# Design review: a nanobody against a bacterial DUF1844 domain-containing protein

The starting design is a 120-residue nanobody that lays its three CDR loops across helices and neighbouring loops of a bacterial DUF1844 domain-containing protein. All structures and binding outcomes here are computed predictions, with no experimental measurement behind them. Numbering runs sequentially along each chain, without an antibody scheme.

Target sequence: MSDAKNREELPPPGSPPELPTLDFSTFVLSIIGSAYVHLGDAPSPDGREEQNLILAHQDIDLLSLLQEKTKGNLSGDEERLLEQALYDLRMRYLEVSKRS

Starting design: QVQLVESGGGMVQPGGSLRLSCAASGFTFSKYFMSWVRRAPGKGPEWVSTILLHPRLTDYADSVKGRFTISRDNAKNTLYLQMNSLKPEDTALYYCAKGEPVYPGVFDYWGQGTQVTVSS

Structure prediction before any mutation:
């Protein structure tokens, strides 16, 4: 029953890749993505736009907690990613909040 | 209506360089993480690199780290991959992929790909 729809629309090219291997960077990227969504800089996976500064602050706090708990145990690349992300997200939070 | 069109592939000798481009349309390019994924002959897809909303926030597969550089130009809606020190194992069809911010490595749209062949 879906044949007519498939014939008239181009299917997405290729198959999506397999789920990424879980490593520290992938874990951090997920939290960074959540923070951007809650800041209103990126849409949620279901396409809804939302801004929730309480949850954005929580995401940033989670990243800060990770930085503290992993001190001394990160590769240089991992440390730089986390440092740069926290800097950018904190600046974005202040800009979006306007109260700061 | 999302469209991703890759270009810049070709044949190159080992140690050579190529720069891939991906022209994006049909969505607000600057609000999405963008990725490169490749598929070598006879193999499944392999994630190569992702760039976040801030151009300095990038991540790379270990196999390409130090050799490849992902970048974006939001004014031109274009994603780039600079590939240096190419090896025969980099031979693949390279795809530009639009990702979801909270699910790194989950992509909802791909281009048709551009072929990179590294052989002497």
């Amino acid at each position: 029953m879906s044949d007519a729809k498939n014939r008239e629309e181009l299917p997405p090219p290729g198959s999506p890749p397999e789920l990424p291997t879980l490593d520290f960077s992938t874990f951090v990227l997920s939290i960074i993505g959540s923070a951007y969504v809650h800041l209103g800089d990126a849409p949620s996976p279901d396409g809804r736009e939302e801004q929730n500064l309480i949850l954005a602050h929580q995401d940033i706090d989670l990243l800060s907690l990770l930085q503290e708990k992993t001190k001394g145990n990160l590769s240089g690349d991992e440390e730089r990613l986390l440092e740069q992300a926290l800097y950018d997200l904190r600046m974005r939070y202040l800009e979006v909040s306007k109260r700061s | 209506q999302v469209q991703l069109v890759e270009s810049g592939g070709g044949m190159v000798q080992p140690g050579g360089s190529l720069r891939l481009s991906c022209a994006a349309s049909g969505f607000t390019f600057s609000k999405y993480f963008m990725s490169w994924v490749r598929r070598a002959p006879g193999k499944g897809p392999e994630w190569v690199s992702t760039i976040l909303l801030h151009p300095r926030l990038t991540d790379y597969a270990d196999s390409v780290k130090g050799r490849f550089t992902i970048s974006r130009d939001n004014a031109k809606n274009t994603l780039y991959l600079q590939m240096n020190s190419l090896k025969p194992e980099d031979t693949a069809l390279y795809y530009c992929a639009k990702g979801e911010p909270v699910y790194p490595g989950v992509f909802d749209y791909w281009g048709q790909g551009t072929q990179v062949t590294v052989s002497s």

In the binder's CDR1, F33 lies against target G33 and Y36, while K31 forms a salt bridge with target E49. CDR2 spans target L29, I32 and Y36 and the helical stretch from Q84 to D88. CDR3 hydrogen-bonds to target S30 and, with the framework, meets the proline-rich loop around target P17. Each variant is built on and compared with the current lead, initially this design.

## CDR2 and the CDR3 edge

The variant with L52→N and D59→K is predicted to bind far less strongly. Binder L52 rests on target L29 and I32, while D59 only grazes target S25 and L29. The variant cannot be placed reliably on the target. A polar amide may suit that hydrophobic patch poorly, but the two effects cannot be separated.

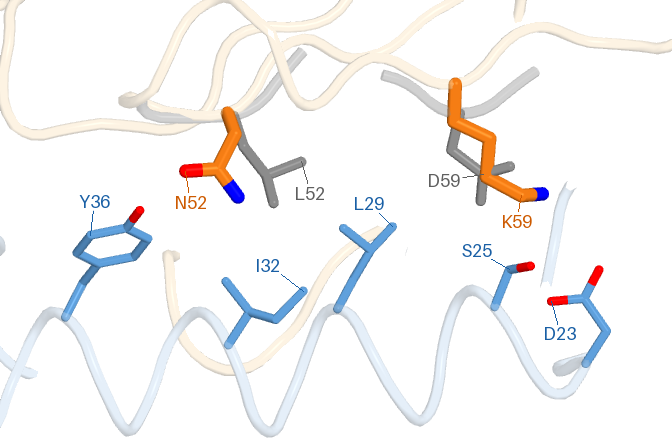
Binder L52→N and D59→K near target S25, L29, I32 and Y36, with old side chains gray, new ones orange and target residues blue. Here and below, any dashes link polar atoms that lie close in one sampled model; some don't hold up in repeat predictions, and the text doesn't count them.

The L53→V and F107→V form is predicted to grip the target less tightly. In the current lead, L53 contacts target Y36 and D41, and F107 contacts target P17. Both replacements shrink a hydrophobic side chain and may cost reach, though the resulting complex is too uncertain to tell.

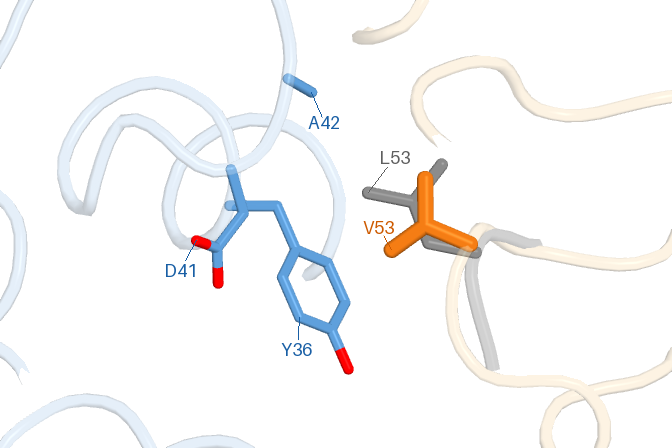
Binder L53→V beside target Y36, D41 and A42.

Introducing F107→Y is expected to leave binding about the same. The tyrosine keeps no stable contact where phenylalanine met target P17, suggesting that this CDR3 contact contributes little. The replacement is not kept.

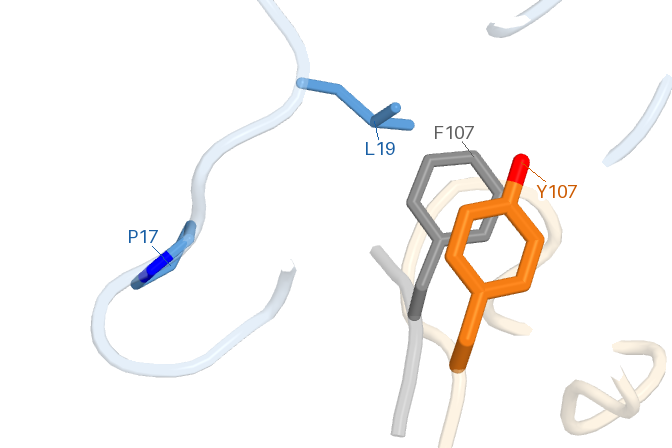
Binder F107→Y beside target P17 and L19.

Compared with the current lead, L53→R produces looser predicted binding. Arginine could in principle pair with target D41, but no dependable binding geometry emerges. Leucine's compact hydrophobic shape may fit better against target Y36. The starting design remains the current lead.

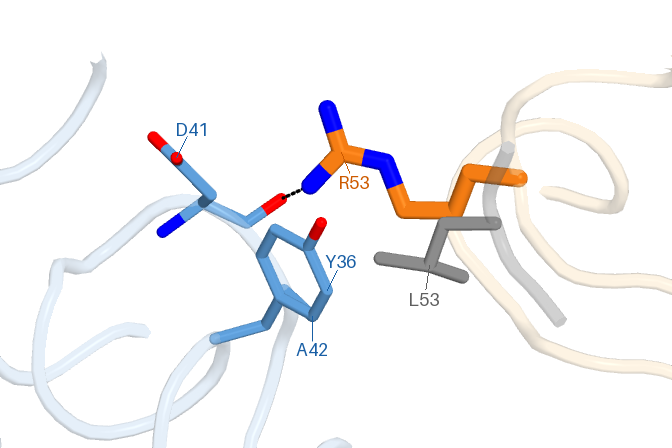
Binder L53→R with target Y36, D41 and A42.

## CDR3 and the proline-rich loop

The G105→N variant is predicted to bind more strongly and becomes the current lead. Glycine only skims target E18 and P20, whereas asparagine settles against P20 and T26. Adding a side chain here plausibly fills unused space, outweighing the loss of contacts between binder framework residues V37 and P45 and target P17.

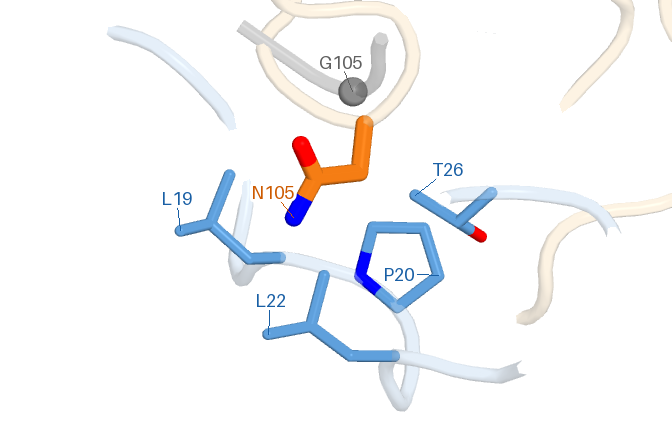
Binder G105→N among target L19, P20, L22 and T26.

The D108→T form is expected to grip about as tightly, and is set aside. Aspartate merely brushes target G14 and threonine finds no lasting partner, so the negative charge seems dispensable.

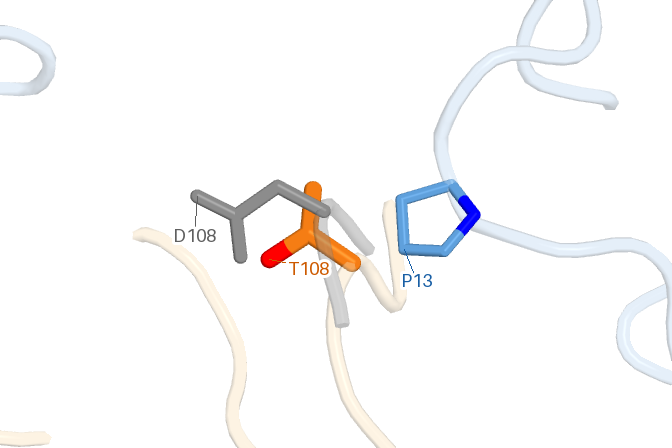
Binder D108→T near target P13.

## CDR1 and CDR2 across the helices and adjoining loop

Introducing K31→F and D59→N is predicted to lower binding sharply. Binder K31 lies against target P43 and pairs with E49, while binder D59 is peripheral. The variant's placement is uncertain. Phenylalanine cannot form the salt bridge, a plausible cause that this pair alone does not establish.

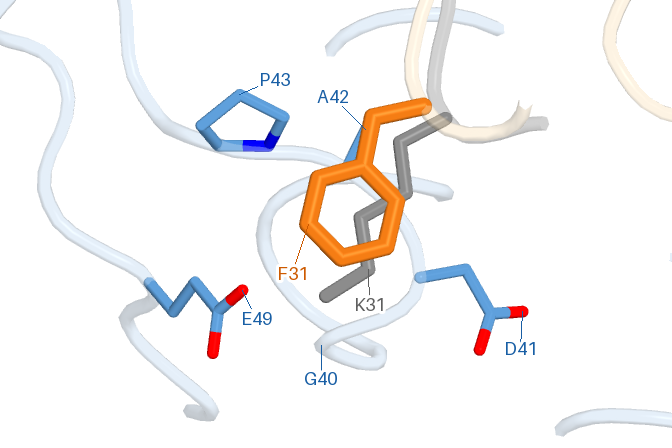
Binder K31→F near target D41, P43 and E49.

Against the current lead, L53→P produces much looser modelled binding, with no trustworthy arrangement of the complex. Proline lacks leucine's reach toward target Y36 and D41. It also constrains the backbone, which may distort CDR2.

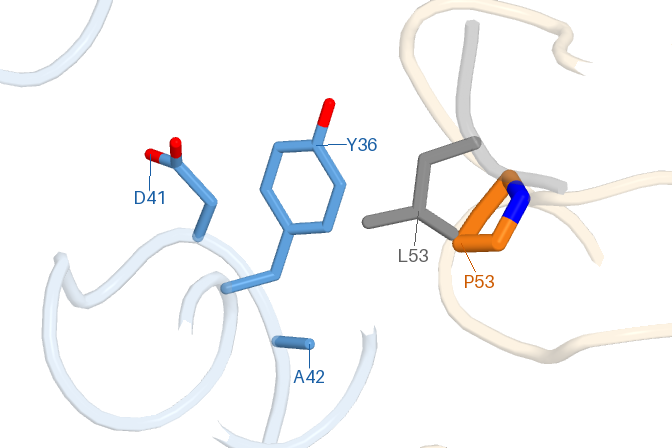
Binder L53→P facing target Y36, D41 and A42.

The variant with F33→Y and H54→S is expected to bind more strongly. Binder Y33 keeps a ring against target Y36, adds contact with L29, and hydrogen-bonds to the backbone of target L29 and G33. Where histidine simply rested against target D88, serine forms a hydrogen bond. Binder R56 also gains a salt bridge to D88 and binder L52 reaches target Y36, although CDR3 loses contact with target S34 and A42. The new polar bonds may explain the gain, but neither replacement can claim it alone. Both join N105 in the current lead.

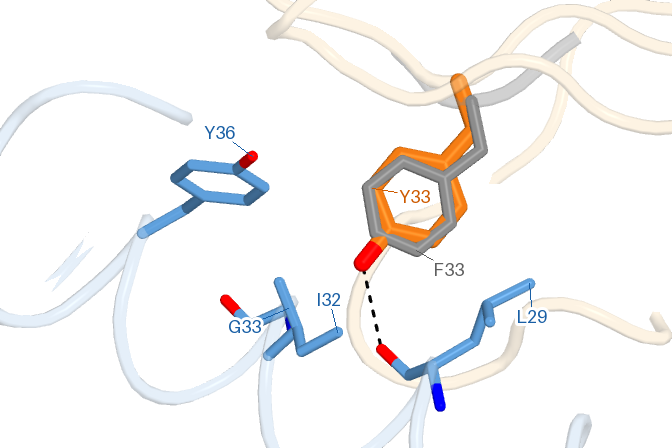
Binder F33→Y against target L29, I32, G33 and Y36.

The Y32→R and Y33→K form is predicted to grip far less tightly. Binder R32 still meets target P43, but K33 retains neither the tyrosine's backbone hydrogen bonds nor its ring contacts. Binder P101 and P104 also let go of target G33 and L29, respectively. Despite a few new contacts elsewhere, losing Y33 looks costly, though its effect is not isolated.

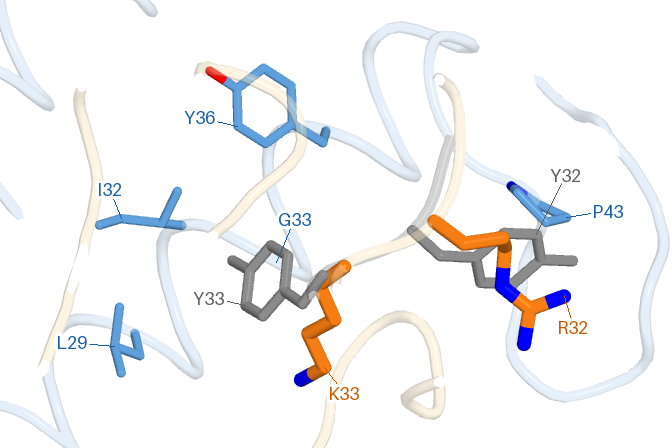
Binder Y32→R and Y33→K with target L29, G33, Y36 and P43.

Introducing D59→N alone is expected to leave binding intact, and it is not adopted. Either side chain sits at the fringe of target S25 and L29. This points to K31→F as the likely liability in the earlier pair, although the current lead has changed since then.

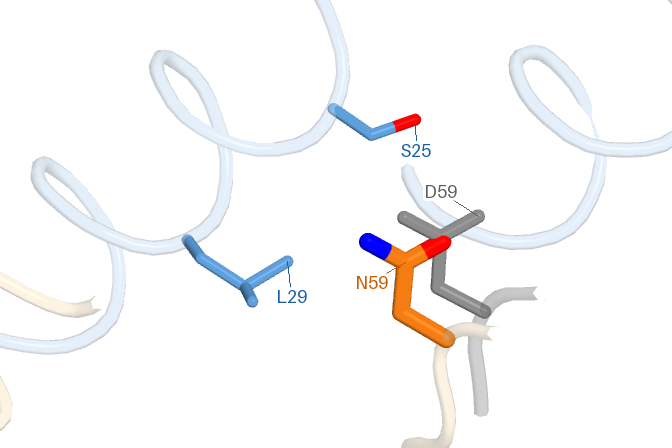
Binder D59→N near target S25 and L29.

On its own, L53→V produces looser predicted binding than the current lead. Valine still touches target Y36 but no longer reaches D41, which binder K31 now contacts. Leucine's extra length appears useful here, and it stays.

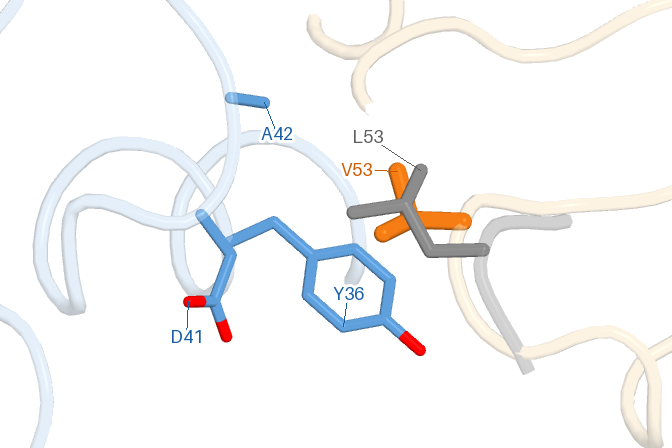
Binder L53→V alongside target Y36, D41 and A42.

The L57→I variant is predicted to bind less strongly. Leucine lies on target Q84 and A85, while isoleucine keeps Q84 and trades A85 for D88. The two are equal in size, so the position of the branch likely matters against this helix.

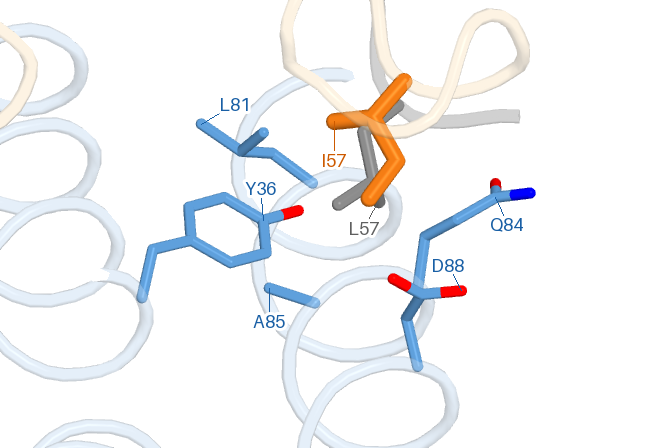
Binder L57→I beside target Q84, A85 and D88.

## The base of CDR3

The D108→N form is expected to grip about as tightly and is not carried forward. A glancing approach to target P13 gives way to equally faint ones along G14 to P17. As with threonine, removing the charge seems to matter little.

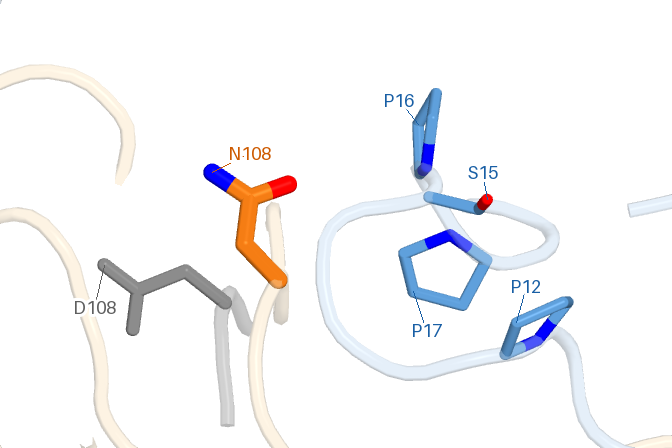
Binder D108→N near target P12, S15, P16 and P17.

Introducing G99→T is predicted to raise binding, and it enters the current lead. Neither residue holds a steady contact with the target, so contacts do not explain the gain. One possibility is that threonine, being less flexible than glycine, steadies CDR3.

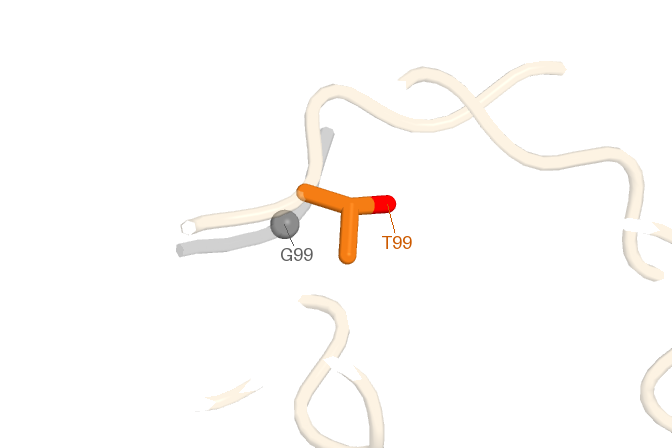
Binder G99→T, with no target residue close enough to draw.

## The CDR2 contact surface

Compared with the current lead, S54→T with L57→W produces far looser predicted binding. Binder S54 hydrogen-bonds to target D88, and L57 fits against target Q84 and A85. The variant has no reliable placement. Added bulk may crowd this helix, but either replacement could be responsible.

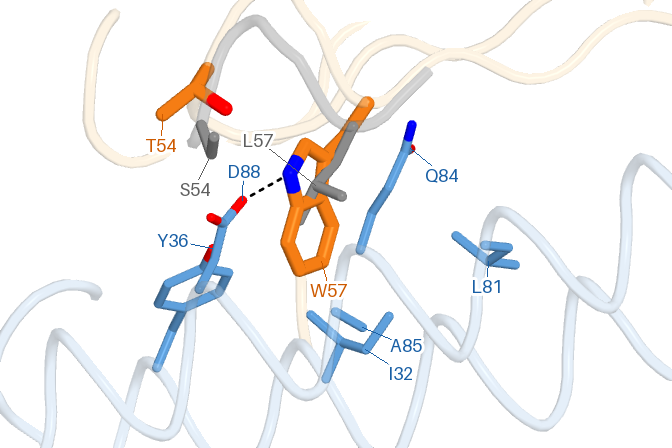
Binder S54→T and L57→W near target Y36, Q84, A85 and D88.

The L52→V variant is predicted to bind about as strongly, leaving the current lead unchanged. Valine keeps target Y36 but gives up L29 and I32, and binder T50 also loses target L29. This position apparently tolerates a smaller hydrophobic side chain.

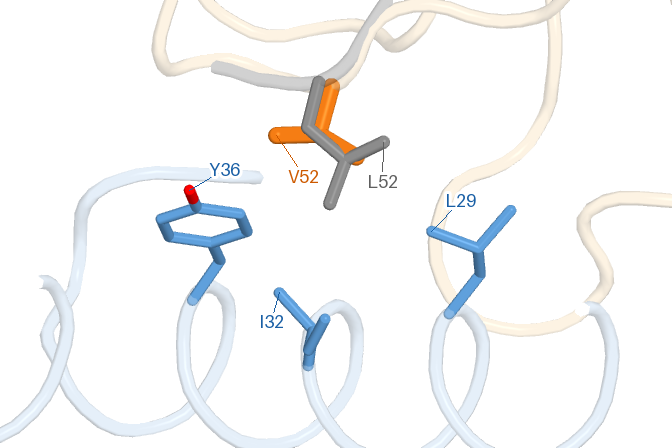
Binder L52→V with target L29, I32 and Y36.

## The whole interface

The best design overall carries F33→Y, H54→S, G99→T and G105→N. It is predicted to bind far better than the starting design, with moderate confidence in the modelled interface.

Final design: QVQLVESGGGMVQPGGSLRLSCAASGFTFSKYYMSWVRRAPGKGPEWVSTILLSPRLTDYADSVKGRFTISRDNAKNTLYLQMNSLKPEDTALYYCAKTEPVYPNVFDYWGQGTQVTVSS

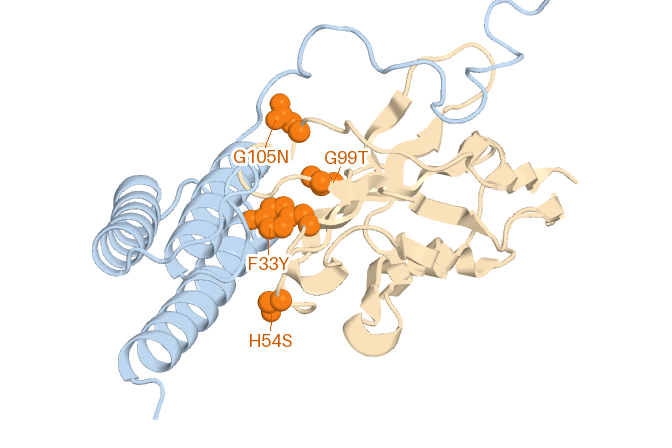
The final complex, with the target pale blue, the binder pale orange and side chains that differ from the start as orange spheres.

The predictions favor a binder that covers the target helix from L29 to Y36 with hydrophobic side chains and well-placed hydrogen bonds. Tyrosine at binder position 33 supplies both, and is favored together with serine at 54, which joins R56 in engaging target D88. Leucine is preferred at binder positions 53 and 57, while 52 accepts leucine or valine.

Around that core, the predictions favor lysine at binder position 31 opposite target E49, asparagine at 105 against target P20 and T26, and threonine at 99 despite its lack of steady contact. Binder P101 to P104 also line the interface but are never varied. Binder positions 59, 107 and 108 tolerate mild replacements without predicted benefit.

The predictions argue against valine, arginine or proline at binder position 53, and against isoleucine at 57. On the less direct evidence of paired replacements, they also discourage removing the charge at 31, putting lysine at 33, making 52 polar, or adding bulk at 54 and 57.